Redesigning a minibinder against Nocardia RNA polymerase subunit beta

The target was a Nocardia sequence annotated as DNA-directed RNA polymerase subunit beta, possibly a single domain of it. Its site spanned helices, strands and loops, and combined a hydrophobic patch with several arginines.

Target sequence: MAMVDDTLGAITMPAELAARVRLHMQRQGIRLGPIISHPRSSRWTWLVRPDIPDDVATFARLFRAQIAVARPGGEIALPSPVRRHRGFRCWSQAPADGYRPSGMVVLTAVDACGGLSRRHRC

Starting minibinder, 70 residues: MTIEEFKKKSAKELLELAGKEPEGDLMHIPFPFEDKEKGVEVYANLLLIESDDDPDVYSVNINNHFEKPV

Co-folded model of the target and the binder:
């Protein structure tokens, strides 16, 4: 259980999109940082540095794309080896040294994968 | 309901308003409503996260919302 603050934020997105974003970031040589899997909910949560601007256009795109950004004062539930099993949250990318990518870097990768602008092909 | 009132509601209250039952370790619920005092429609993403310690307890994150004038 961690609190969102000036140094720790979270971006939650559909798992299928998140897998594409991971590959894109790896191909670009961008460190992933910690990623949490929520298997029963089909979601991944990226732990990030919180730098996403609080503007209407950005948040409208996030809303339409089913991407949630945790705000200061919220909680991030981290995986625990002690408590739950059977589809409970686990690390898809384990933390190594406190590194977390910029939230904007992650969202740029989402956009490059079509997560924000390629809802339809017509 | 006002945005201030919305931000103070518990996970149980929000689930009741959304017509949802708790399930999984994380719930992502689109939650639009109107704040008549400010004259805006609010588009919020609710992120409800199950506690490690108590499966009946959810924390509430009112994530990425935006306001659109009515």
């Amino acid at each position: 259980m961690a609190m969102v603050d000036d140094t720790l934020g979270a971006i939650t997105m559909p798992a299928e999109l998140a897998a594409r974003v991971r590959l894109h970031m790896q191909r670009q040589g961008i460190r992933l940082g910690p990623i949490i899997s929520h298997p029963r909910s089909s979601r991944w949560t990226w732990l990030v540095r919180p730098d996403i601007p609080d503007d209407v256009a950005t948040f409208a795109r996030l809303f339409r794309a089913q991407i949630a950004v945790a705000r200061p004062g919220g909680e991030i539930a981290l995986p625990s080896p002690v408590r739950r099993h059977r589809g409970f949250r686990c690390w898809s990318q384990a933390p190594a040294d406190g590194y977390r990518p910029s939230g904007m870097v992650v969202l740029t990768a989402v956009d490059a994968c079509g997560g924000l602008s390629r809802r339809h092909r017509c | 309901m006002t945005i201030e009132e919305f931000k103070k509601k518990s996970a149980k209250e929000l689930l009741e308003l959304a017509g949802k039952e708790p399930e999984g370790d994380l719930m992502h619920i689109p939650f639009p409503f109107e704040d008549k005092e400010k004259g805006v429609e609010v588009y919020a993403n609710l992120l409800l996260i199950e506690s490690d310690d108590d499966p009946d307890v959810y924390s509430v994150n009112i994530n990425n919302h935006f306001e659109k004038p009515v």

The starting binder met the target with three strands and nearby loops. Its Phe66 lay against the target's helical Val56, Phe59, Ala60 and Phe63, while its Asp25 and Asp52 formed salt bridges with target Arg89. None of these binders was made or tested; all structures and outcomes were computed.

The first design carried L47K, and predicted binding worsened greatly. Binder Leu47, on the second strand, had rested against target Ala68; with lysine there, the binder could not be placed reliably. A positive charge may have been unwelcome on this arginine-rich surface. The starting design remained the running best.

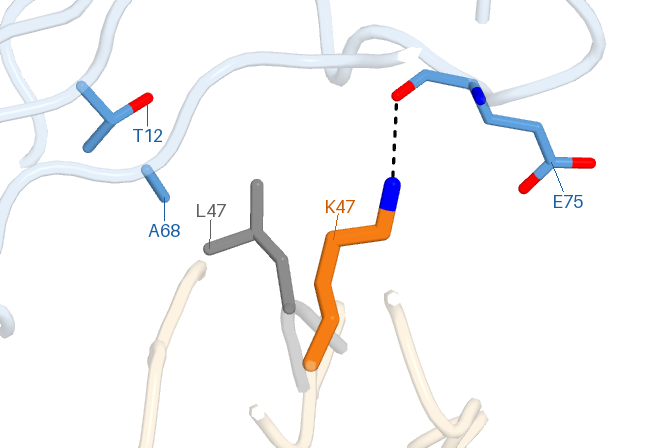
L47K near target Thr12, Ala68 and Glu75, with the old side chain gray, the new one orange and target residues blue. Each close-up shows one of several predicted models, with close polar atoms joined by dashes; the description keeps to bonds found in a majority of the models.

The N45Q+L47E design was assessed, and the predicted verdict was beneficial. Binder Gln45, one carbon longer than asparagine, kept the contact with target Phe63 and reached the backbone of target Ile67 with a hydrogen bond. Binder Glu47 traded packing against target Ala68 for a hydrogen bond to target Thr12, and its charge may have suited the nearby target Arg43. Either swap could have supplied the gain, and both were carried forward.

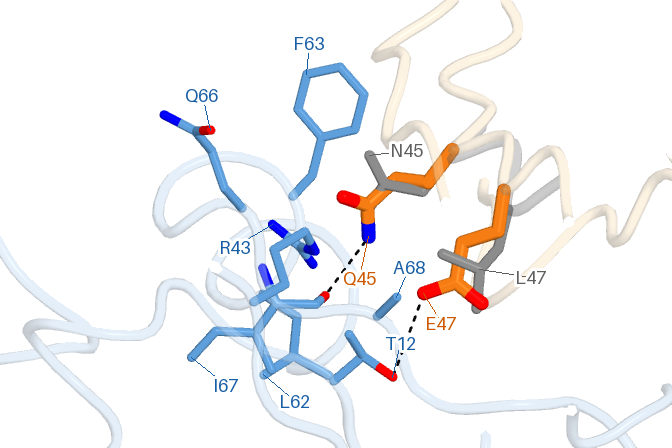
N45Q+L47E with target Thr12, Arg43, Phe63, Ile67 and Ala68.

Relative to the running best, A44V gave about the same predicted binding. Alanine and valine at this second-strand position both only grazed target Phe63, so the added bulk apparently found little to do. Binder Glu47 lost its bond to target Thr12, and binder His28 shifted from target Arg43 and Gln66 to Thr12, suggesting that these contacts could change at little cost. The swap was not kept.

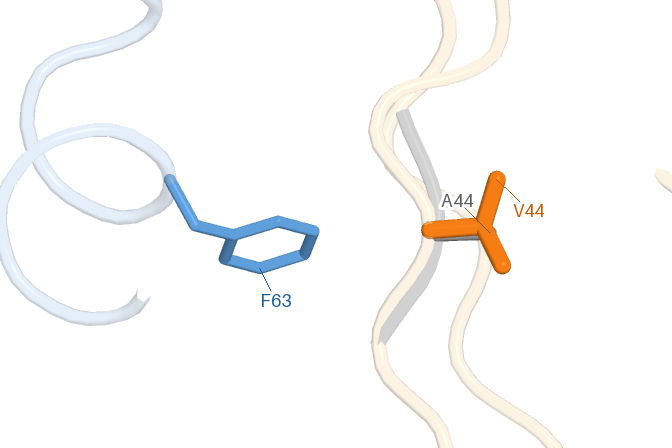
A44V beside target Phe63.

Next, F31Y+Y43R+F66L was examined, and predicted binding was diminished. On the third strand, binder Leu66 retained only Val56 of the target patch that phenylalanine had covered. Binder Arg43 lost the tyrosine's contact with target Phe63, and binder position 31 went from marginal contact to nothing consistent. Stripping aromatic rings from the hydrophobic patch was a likely cause, though no swap was isolated. All were dropped.

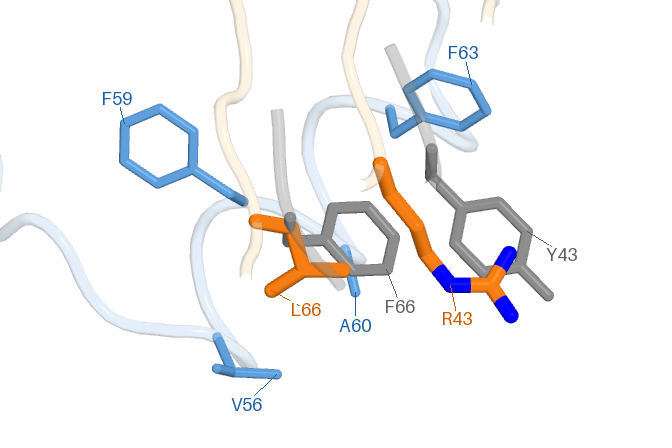
Y43R+F66L with target Val56, Phe59, Ala60 and Phe63.

On evaluation, G24N+I49L+N64L was predicted to bind more weakly than the running best. Binder Asn64 had touched target Phe59, Ala68 and Val69 and hydrogen-bonded to the Val69 backbone through both side chain and main chain. Leucine kept none of this, which plausibly explained the decline. Binder position 24 still only brushed target Arg40 and Ser41, while binder Leu49 held target Ala77 and added Met1. The design was set aside.

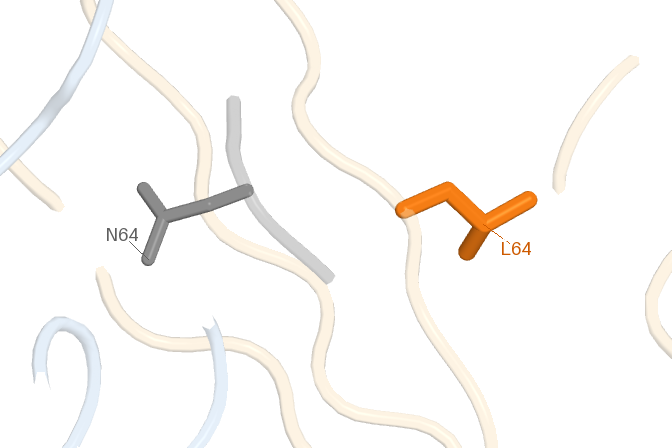
N64L, with the old binder overlaid on the new pose and no target residue near enough to draw.

With P30R+Y43F+E50Q, predicted binding improved. On the first strand, binder Pro30 had simply leaned on target Phe63; arginine lay along target Phe63 and Gln66 and hydrogen-bonded to the backbone of target Phe63 and Arg64. Binder Phe43 kept a ring against the same phenylalanine. Binder Gln50 gave up a salt bridge to target Arg84 but preserved the contacts with target Phe88 and Arg89. The new arginine's reach may have helped, but the swaps came together, and all entered the running best.

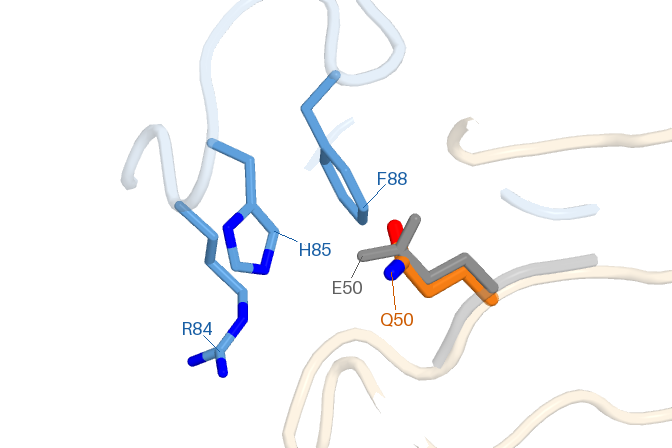
E50Q with target Arg84, His85 and Phe88.

For E23K+E47R+P55A, the predicted verdict was strongly detrimental. The binder adopted a different pose, in which its Arg47 lacked the bond to target Thr12, met target Phe63 and Gln66, and sat close to the positive target Arg43. Charge repulsion would fit both this result and the earlier lysine. Binder loop positions 23 and 55 had little contact before or after, though their swaps could have contributed. None was kept.

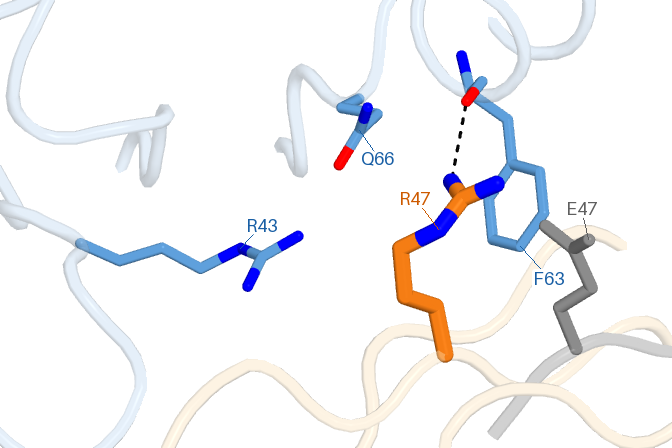
E47R with target Arg43, Phe63 and Gln66, the old binder overlaid on the new pose.

Compared with the running best, S59K made a poorer predicted binder. On the third strand, binder Ser59 had hydrogen-bonded to target Glu75, and lysine formed a salt bridge with it instead. Meanwhile, binder Gln45 lost its bond to target Ile67. A salt bridge need not repay the cost of ordering and desolvating a long side chain, and perhaps this one did not. Serine stayed.

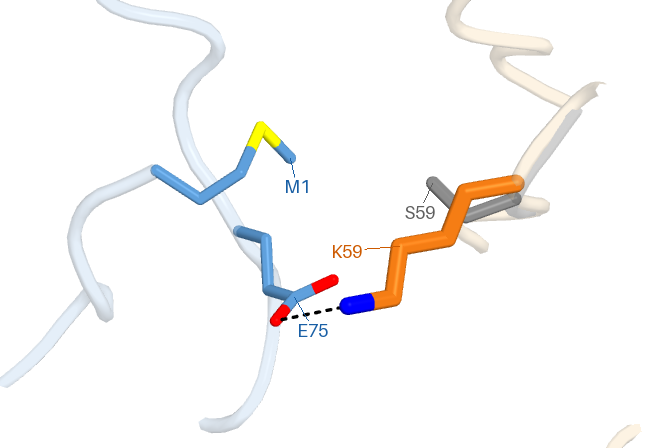
S59K with target Met1 and Glu75.

When H65Q+F66Y was examined, predicted binding was reduced. Binder Tyr66 covered the same target residues as phenylalanine, and binder position 65 merely exchanged a faint contact with target Phe59 for one with Arg71. The contacts offered no clear explanation, although a hydroxyl may have been costly on the hydrophobic patch. Both swaps were discarded.

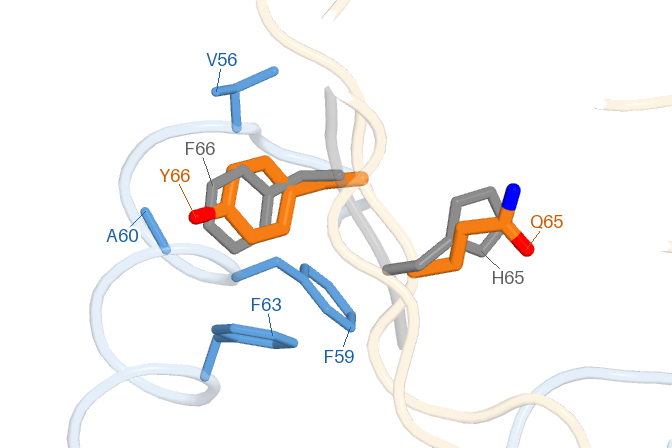
H65Q+F66Y with target Val56, Phe59, Ala60 and Phe63.

Evaluated alone, E47K was predicted to bind far more weakly than the running best. Binder Glu47 had hydrogen-bonded to target Thr12, whereas the lysine design had no dependable pose. This charge reversal strengthened the inference that the target disfavored a cation here, and glutamate was retained.

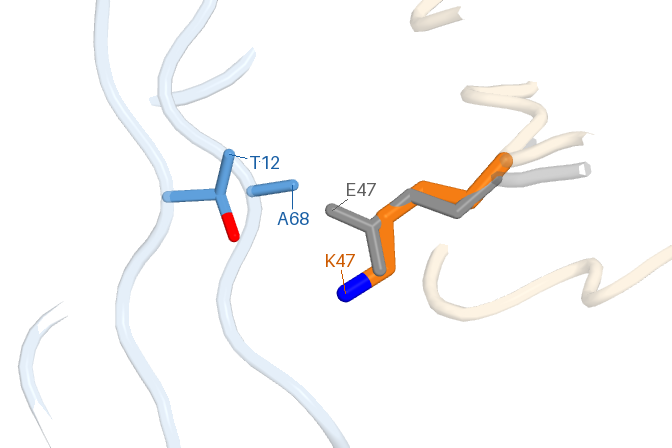
E47K with target Thr12 and Ala68.

The next design carried N63A, and predicted binding improved. On the third strand, binder Asn63 had lain against target Ala68 and Val69, while alanine touched only Ala68. A methyl group may have fitted this nonpolar spot better than an amide with no hydrogen bond to the target. This design became the running best.

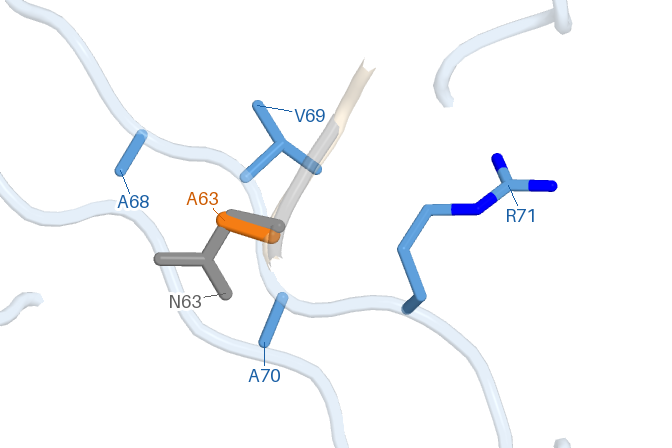
N63A with target Ala68, Val69, Ala70 and Arg71.

D56T was assessed, and the computed verdict was highly detrimental. Neither residue at this binder loop position contacted the target consistently. Elsewhere, binder Gln45 came away from target Phe63, among other shifts, but the contacts did not account for so large a loss. Aspartate may have supported the loop's shape, and it was kept.

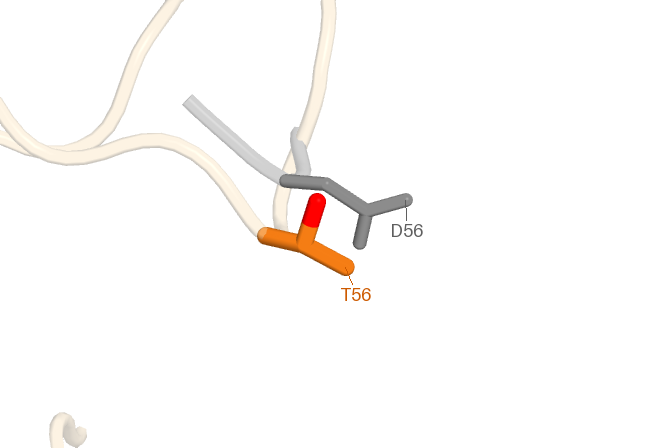
D56T, with no target residue near enough to draw.

Relative to the running best, E23D+I49L+Q50M made a much poorer predicted binder. Yet binder Asp23 gained a salt bridge to target Arg40, and binder Met50 lay against target Phe88 while keeping the backbone bond to target Arg89. Binder Leu49 held target Ala77 but exchanged Glu75 for Met1, and binder Asp52 lost a backbone bond to target Arg84. Leucine suits strands less well than isoleucine and had now appeared here in two poorer designs, but never alone, so the cause stayed uncertain. The swaps were dropped.

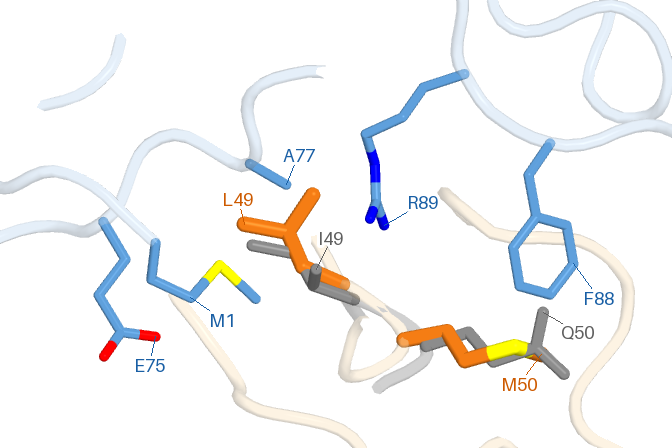
I49L+Q50M with target Met1, Glu75, Ala77, Phe88 and Arg89.

H28Y+A44W+D53E+N61Q was examined next, and predicted binding was sharply diminished. Binder Tyr28 kept target Arg43 but left Gln66 for Thr12 and Ala68. On the binder, Trp44 scarcely reached the target, Glu53 lost a marginal contact, and Gln61 preserved the bond to the target Glu75 backbone. Binder Arg30 and Gln45 lost their bonds to target Arg64 and Ile67 respectively, so the larger side chains may together have unsettled the strands. None was carried forward.

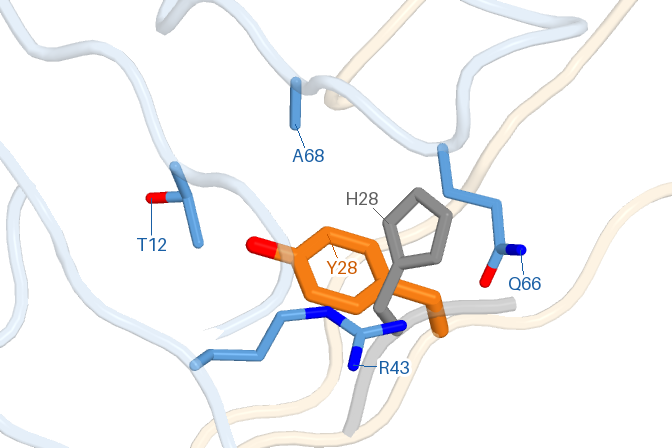
H28Y with target Thr12, Arg43, Gln66 and Ala68.

On evaluation, H28R+Q45M+A63V was expected to bind far more weakly than the running best. No reliable pose emerged, leaving only the old contacts as clues. Binder His28 had adjoined target Arg43, where arginine might be repelled; methionine could not reproduce binder Gln45's bond to target Ile67; and valine might have crowded target Ala68. The running best was unchanged.

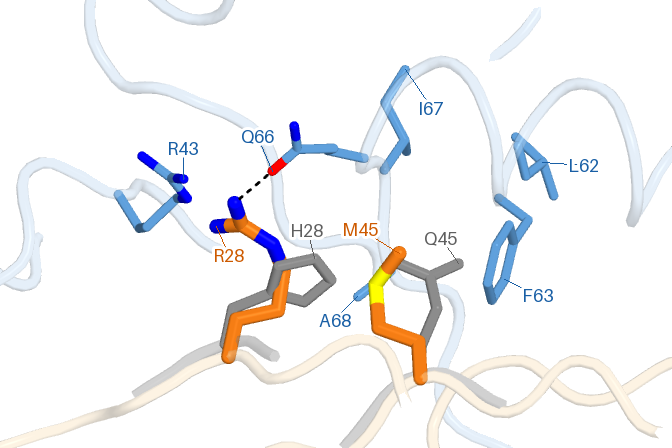
H28R+Q45M with target Arg43, Phe63, Gln66, Ile67 and Ala68.

With P32I+A44V+I62V+K68L, predicted binding improved. On the first strand, binder Ile32 settled against target Phe63, which proline had only skimmed. Binder Val44, Val62 and Leu68 lay at the fringes of target Phe63, Arg71 and Val56 respectively. Better cover of the hydrophobic patch, or removal of a proline from a strand, may have outweighed losses such as binder Arg30's bond to target Arg64. The swaps were adopted together.

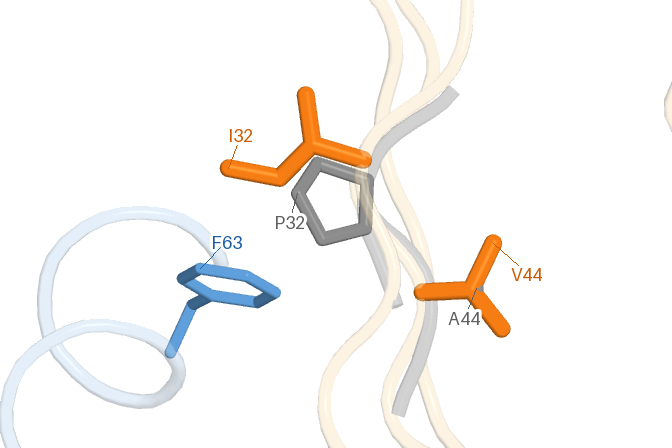
P32I+A44V beside target Phe63.

For D25W+F43V+Q50D, the predicted verdict was severely detrimental, and no trustworthy pose was found. Binder Asp25 had tied its loop to target His38, Phe88 and Arg89 through packing, hydrogen bonds and a salt bridge, a network that bulky, neutral tryptophan probably could not sustain. The other swaps removed a ring from beside target Phe63 and shortened a side chain beside target Phe88, so blame could not be assigned. All were rejected.

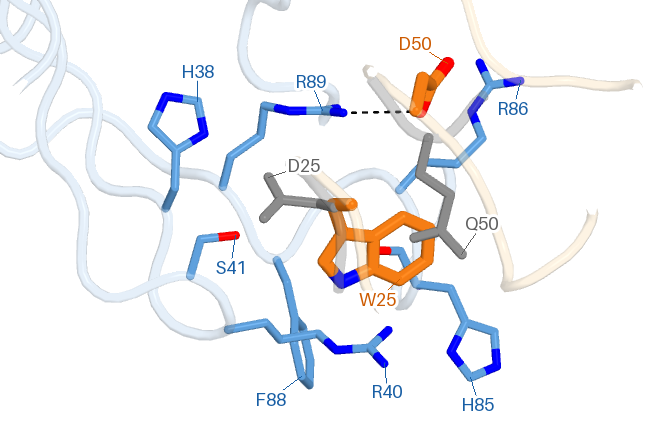
D25W+Q50D with target His38, Arg40, Ser41, Phe88 and Arg89.

Against the running best, I3L made a better predicted binder. Neither side chain at this position in the binder's first helix held a contact with the target. Elsewhere, binder Arg30 regained its bond to the target Arg64 backbone, and binder Asn61 came against target Glu75. Any effect was presumably indirect, and the swap was kept.

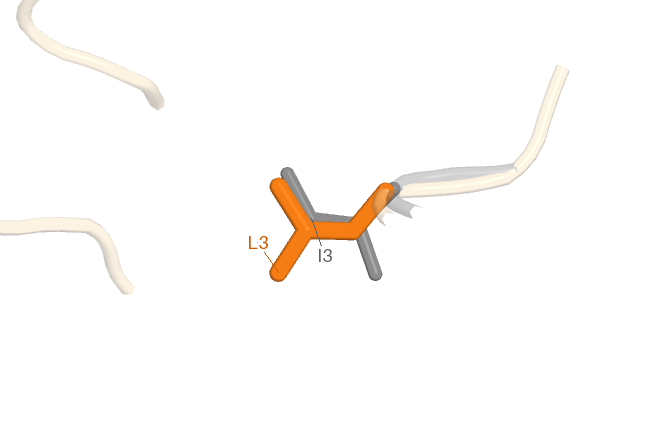
I3L, with no target residue near enough to draw.

That design was the best overall, with a confidently modelled interface and far better predicted binding than the start. It carried I3L+P30R+P32I+Y43F+A44V+N45Q+L47E+E50Q+I62V+N63A+K68L.

Final sequence: MTLEEFKKKSAKELLELAGKEPEGDLMHIRFIFEDKEKGVEVFVQLELIQSDDDPDVYSVNVANHFELPV

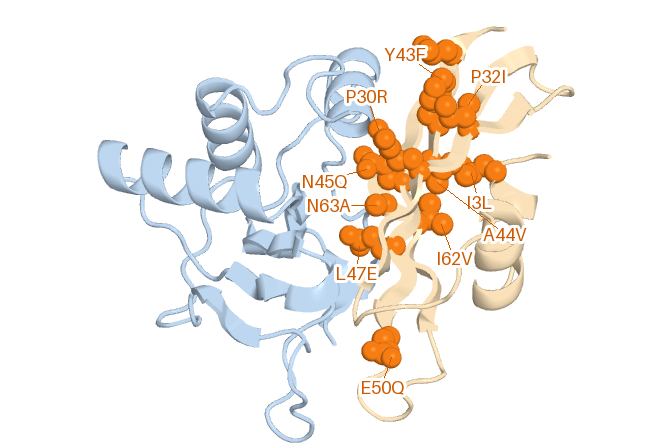
The final complex, with the target pale blue, the binder pale orange and side chains that differ from the start as orange spheres.

The predictions favored a binder that covered the target's hydrophobic patch around Phe63 with nonpolar side chains, here Phe66, Phe43 and Ile32. Around it, they favored designs with polar side chains able to bond to the target backbone, as binder Arg30, Gln45, Asn61 and Asn64 did. The preferred designs also kept binder Asp25 and Asp52 against target Arg89, binder Glu47 at target Thr12, binder His28 beside target Arg43 and binder Ile49 on target Ala77. Most of these preferences rested on grouped swaps or retained contacts.

Single swaps gave the firmest guidance: on the binder, the predictions favored a small alanine at 63, serine over lysine at 59 and no lysine at 47, along with Asp56 and Leu3 outside the contact surface. Less directly, they argued against arginine at 47 or 28, leucine or tyrosine at 66, loss of the ring at 43, and hydrophobic replacements for the hydrogen-bonding residues at 25, 45 and 64.